Minibinder variants against an NADPH-dependent FMN reductase

The target was the NADPH-dependent FMN reductase of Heyndrickxia ginsengihumi.

Target sequence: MSEVIIISGSPSATSSSEAALYYLQKQVEKEGLTTSFYSVRDVSPEDLFYARFDSKIIQEISKQIQSAKAVIIGSPVYKASYSGVLKALLDLLPEDVFQDTPVLPIMVGGSQSHLLAVDFAFKPLLSNMKGELLRGVYVLEQFIQKNNSNHPIVNEDILLRLESQVQELIKLIHAASTYVHH

Starting binder sequence: MVKLTEEQIEKVEEVVERFRDQGVKELSYEDLKANFQLFADAEGLSDLLEVIDQPIELAKERLKKQR

Modelled complex:
Amino acid sequence: MSEVIIISGSPSATSSSEAALYYLQKQVEKEGLTTSFYSVRDVSPEDLFYARFDSKIIQEISKQIQSAKAVIIGSPVYKASYSGVLKALLDLLPEDVFQDTPVLPIMVGGSQSHLLAVDFAFKPLLSNMKGELLRGVYVLEQFIQKNNSNHPIVNEDILLRLESQVQELIKLIHAASTYVHH
Amino acid sequence: MVKLTEEQIEKVEEVVERFRDQGVKELSYEDLKANFQLFADAEGLSDLLEVIDQPIELAKERLKKQR
């Protein structure tokens, strides 16, 4: 019953991509929206490895996404793409789970050599799952201080672009609500 | 020197727009080449990047321009 669902694709408990997602969770909550945060680490390795479609946590995530007003989804860059464990989680969701839902993709990578992974790897997957994609943000890991939960993003341009994407997400949420009153 | 086709120029400009979407104003030659080779190998651009730098030089010029 949360308005914004956040999905973290990092298998690591101390993740720069997850730190960026916690920051975005706080920004969305400051705007008065409720959130739920799910990590790939919340799903048992057996459920992911053996593709258990009847996993209770997967069914919960699916229901939450389908009732949400928007989704924020993030991944580290592994091999010029999103993480394999994120793909394993997404494989267990309905093909159209993001239907009529704004989706904000976030990627964190170690170098600008993979900067286009957000546009040429991540967004095509999310669009195929019927997401209404926002531009998304690619963040260099060097601009993230994982141990500074209040100010994890240490680059002004990145901060402005993340805030701009949050504001766009909020506008899309409000536009959908406006049509309900007519 | 080998000239880029209209289709190759279009692909370079599409890629430049994706860089602009991420706030990029400048990339090193190595980073530009890597992104082209990994994600934008259309119309033989990858093969041309092996022998000429024209797509990369065009991308550098377009990135320097404001929208």

All structures here were modeled, and every statement about binding is a prediction drawn from those models, not a measurement.

After F19L, the binder was predicted to have about the same affinity as the starting design. Leucine lay against the target's L115 and L116 just as phenylalanine had, suggesting that this greasy patch did not need an aromatic ring. The starting sequence remained the working design.

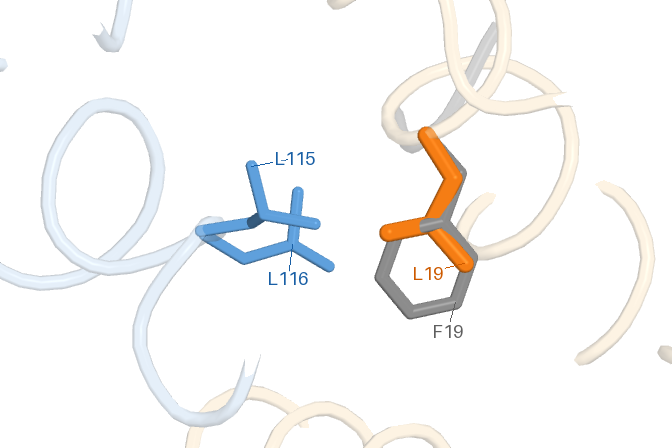
F19L beside target L115 and L116, with the old side chain in gray, the new one in orange and the target's residues in blue. These views use one predicted model apiece and draw its polar contacts as dashes; the description keeps to bonds found in a majority of the models.

The binder carrying V24E+L38F was predicted to underperform the working design. Binder V24 had rested on target L115, while L38 only grazed the target's A80, S113 and H114. The variant could not be placed reliably, so a charge beside a leucine and a ring in a tight space were only possible explanations. Neither edit was kept.

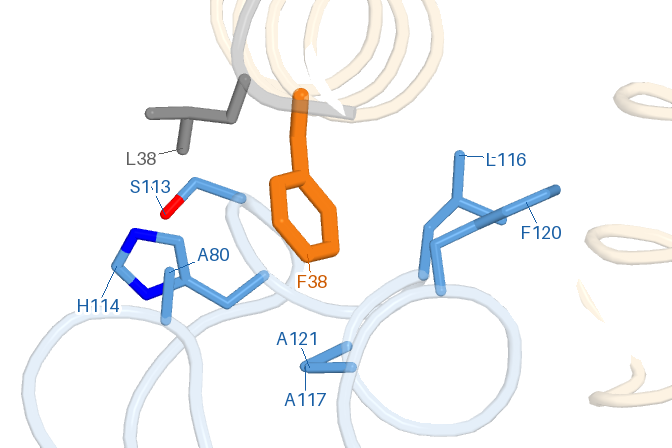
L38F among target A80, S113, H114, L116 and A117.

For F19M+Q22L, the predicted effect on binding was unfavorable, and the pair was dropped. On the binder's first helix, Q22 had hydrogen-bonded to the target's R161 and to the backbone of G136 and Y138. Leucine, with no polar tip, touched target L115 and V118 instead. Methionine at 19 kept L116 but lost L115. Either loss could have contributed.

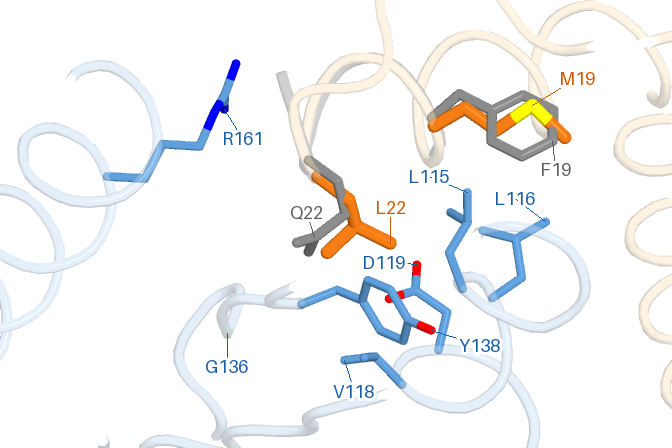
Q22L and F19M near target L115, L116, V118, G136, Y138 and R161.

The variant bearing R18H+E43Q was expected to hold the target better than the working design, and took its place. Like the arginine, H18 lay against target D119 and F120, but it also hydrogen-bonded to D119 and reached L116. On the second helix, Q43 met target F120, where the glutamate had made no lasting contact. A compact hydrogen-bonding ring and an uncharged amide plausibly suited this partly acidic, partly aromatic surface, though their contributions were not separated.

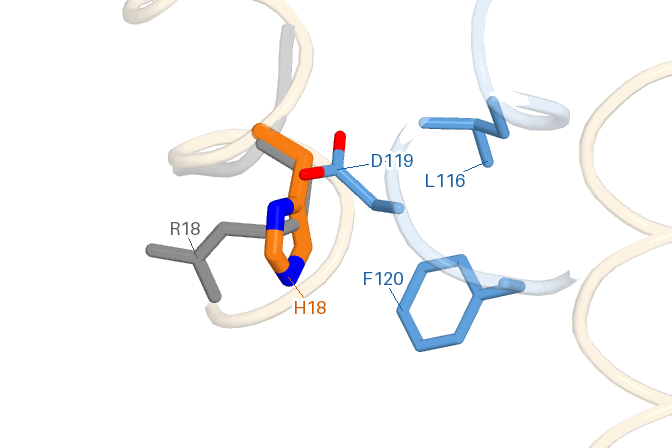
R18H beside target L116, D119 and F120.

With H18R+N35Y, predicted binding suffered badly, and no dependable complex emerged. Binder N35 had hydrogen-bonded to the backbone of target Q112, S113, L115 and L116, a pattern that a bulky tyrosine was unlikely to reproduce. Since arginine at 18 had been compatible with a defined complex earlier, N35Y was the likelier culprit. Both edits were discarded.

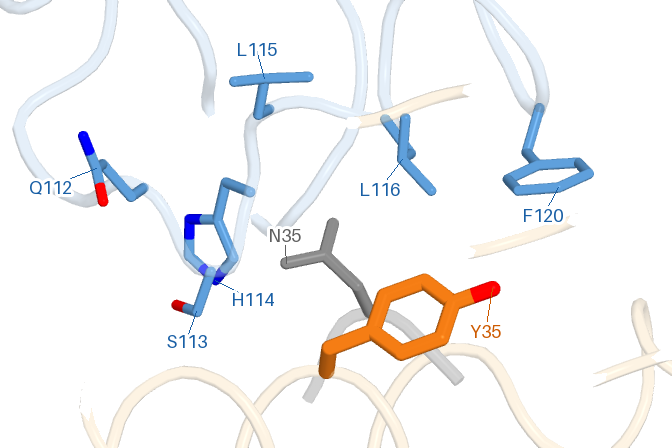
N35Y against the target stretch from Q112 to L116.

When V24A+A34I was made, the model pointed to poorer binding, and the working design stood. Alanine at binder position 24 scarcely reached target L115, which also lost its contact with binder L27. I34 still touched target S113, but with a larger, branched side chain. Thinner cover over L115 or crowding at S113 could have explained the decline.

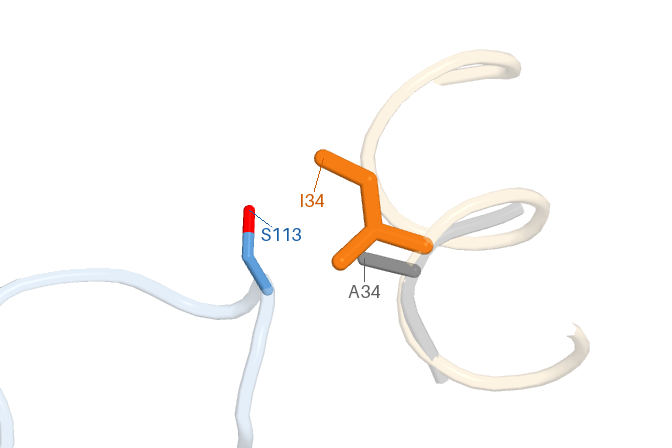
A34I next to target S113.

After V24L+D31M, the binder showed a large loss in predicted affinity, so neither edit went forward. Binder D31 had sat against target Q112 and S113 and hydrogen-bonded to the serine. Methionine was a poor substitute for that polar group, and leucine may have fitted less well than valine beside target L115. With no trustworthy model of the complex, the cause stayed open.

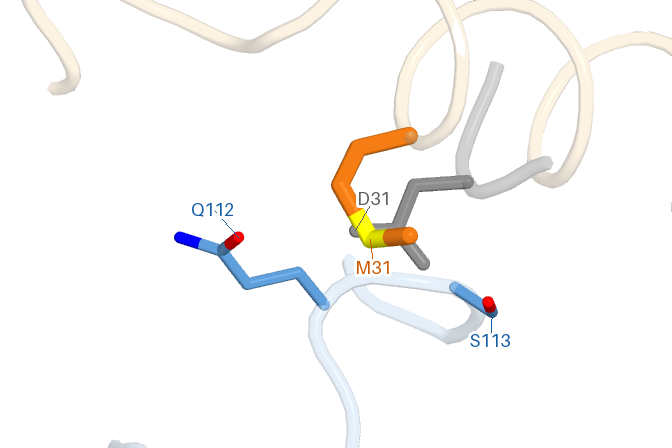
D31M near target Q112 and S113.

The binder carrying G23Y+L38E fell far short of the working design in predicted binding and was set aside. Binder L38 had by then settled against target A80, L116 and A117, nonpolar surroundings where a carboxylate would be costly to bury. G23, at the fringe of target R161, lay in a binder loop that may have needed glycine's flexibility. Both were inferences, as the variant's placement was uncertain.

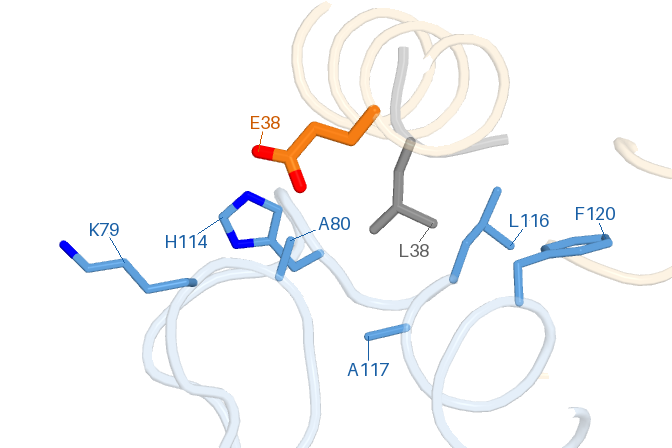
L38E near target A80, H114, L116 and A117, with the variant laid onto the earlier design's pose.

The prediction for S28P was unfavorable, and serine was retained. This binder loop residue had made no consistent contact, and proline only brushed target Q112. Farther away, binder Q22, L38 and Q43 lost contact with target Y138, L116 and F120, respectively. The rigid proline may have shifted how the flanking helices met the target.

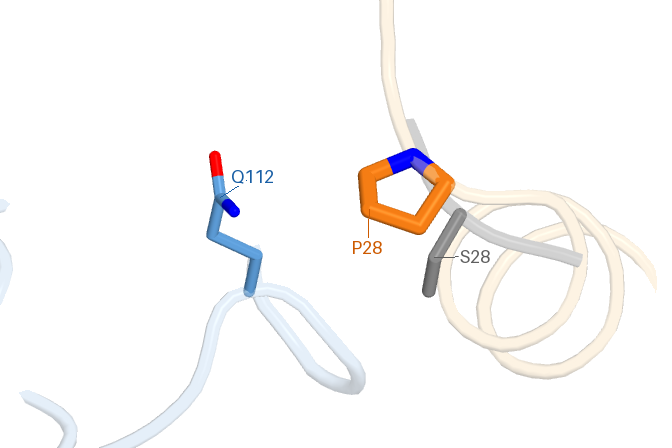
S28P near target Q112.

The variant bearing F19L+L38I was predicted to bind more tightly and became the working design. L19 preserved the contacts with target L115 and L116. I38 stayed on target A80 and L116 and exchanged A117 for H114, while binder A42 took over from Q43 against target F120. F19L alone had been neutral, which hinted that isoleucine's shape mattered, although that comparison came from an earlier background.

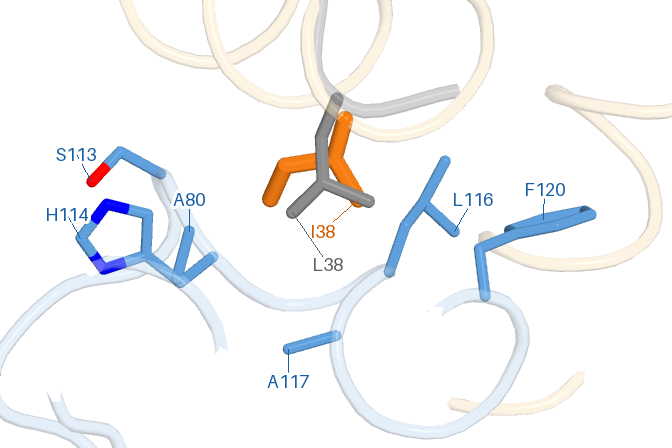
L38I among target A80, H114, L116, A117 and F120.

With A34G, predicted binding improved, and the edit was carried forward. Losing the methyl group left binder position 34 with almost no contact to target S113, but its neighbors gained: D31 hydrogen-bonded to the serine's backbone, and N35 packed against the serine and formed a backbone-to-backbone hydrogen bond with it. Glycine probably let the second helix sit closer to this target loop.

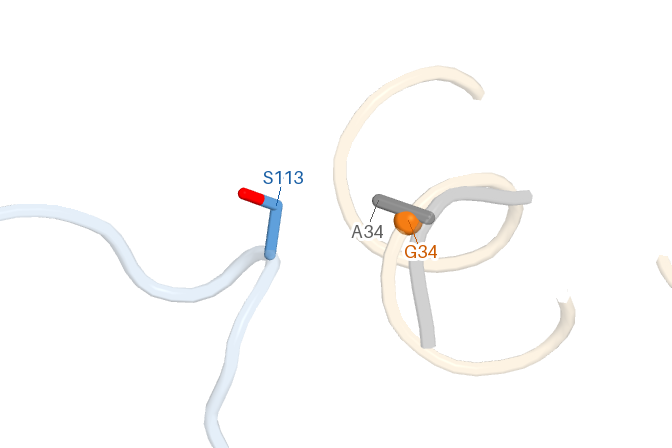
A34G next to target S113.

Once L19A+D21T was made, binding was expected to be much poorer, and the pair was rejected. Alanine at 19 lost target L115 and hardly reached L116. T21 still lay against target R135, as the aspartate had, but offered no charge to complement it. The loss of hydrophobic packing was the more visible change, though neither edit was tried alone.

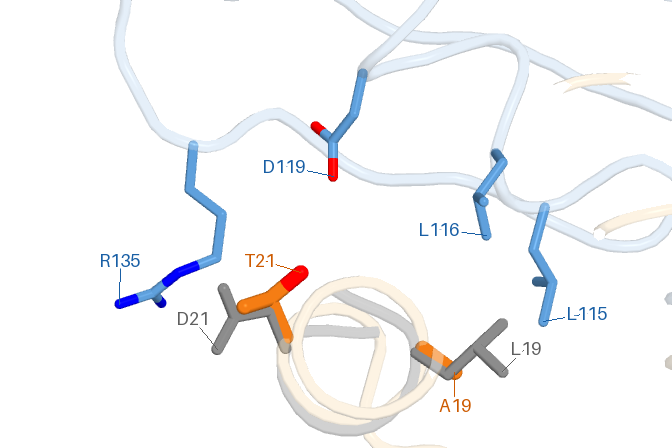
D21T and L19A near target L115, L116, D119 and R135.

After V15K+I38L, predicted affinity dropped steeply, leaving the working design unchanged. Binder V15 had packed on target L116; lysine touched both L116 and F120, bringing a charge to a hydrophobic surface. Leucine at 38 kept target A80 and H114 but lost L116, and binder D31 came away from target S113. Since earlier working designs had tolerated L38, the lysine was a plausible suspect.

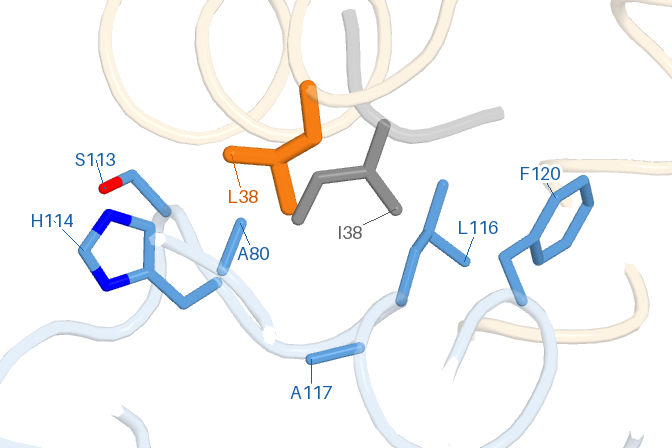
I38L among target A80, H114, L116, A117 and F120.

The binder carrying L19V+Q43R was predicted to bind less well than the working design and was not adopted. Valine only skimmed target L115 and L116, where leucine had packed against both. Position 43 remained at the margin of target F120 with either side chain. As with alanine, too short a residue at 19 was a reasonable explanation, though the added charge at 43 could not be excluded.

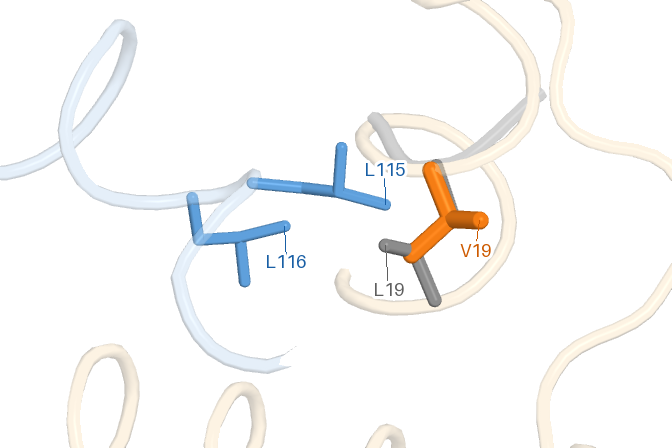
L19V beside target L115 and L116.

For D31H+P55A, the computed effect on binding was favorable, and both edits were kept. H31 lay against target Q112 and S113 but lacked the aspartate's backbone hydrogen bond, and binder Q43 regained contact with target F120. Position 55, in the third helix, had no persistent target contact before or after. Alanine may have steadied that helix, but the contacts did not clearly explain the gain.

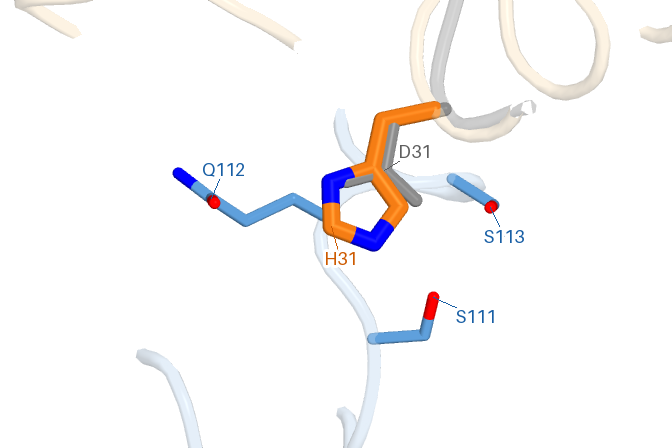
D31H near target S111, Q112 and S113.

That variant was the best overall, with a confidently modeled interface and far better predicted binding than the start. It carried R18H+F19L+D31H+A34G+L38I+E43Q+P55A.

Final binder sequence: MVKLTEEQIEKVEEVVEHLRDQGVKELSYEHLKGNFQIFADAQGLSDLLEVIDQAIELAKERLKKQR

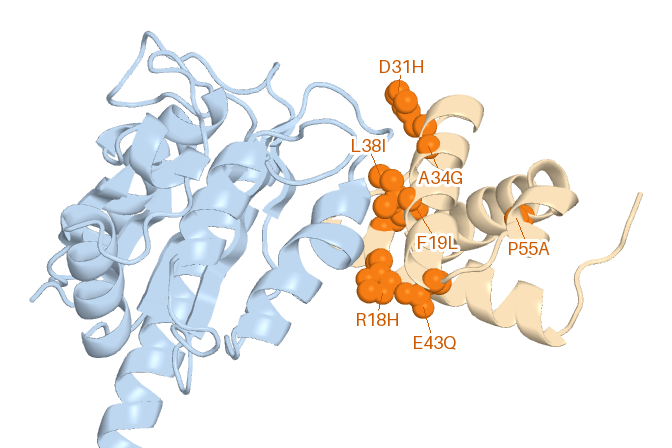
The whole final complex, with the target in pale blue, the binder in pale orange and the side chains that differ from the start as orange spheres.

Overall, the predictions favored well-fitted hydrophobic cover over the target's L115 and L116, supplied by binder V15, L19, L27 and I38, with binder F39, A42 and Q43 meeting target F120. Position 19 did best with leucine or phenylalanine, and 38 with isoleucine. Around this patch they favored polar anchors: binder N35 on the target backbone from Q112 to L116, Q22 on the backbone of G136 and Y138, H18 on D119, and D21 paired with R135. Near target S113 they favored glycine at binder position 34 and accepted histidine or aspartate at 31.

The predictions argued against proline at binder position 28 and, less firmly because those edits came in pairs, against charges at 15, 24 or 38, short side chains at 19, extra bulk at 23, 34 or 38, and replacing V24 or the amides of Q22 and N35.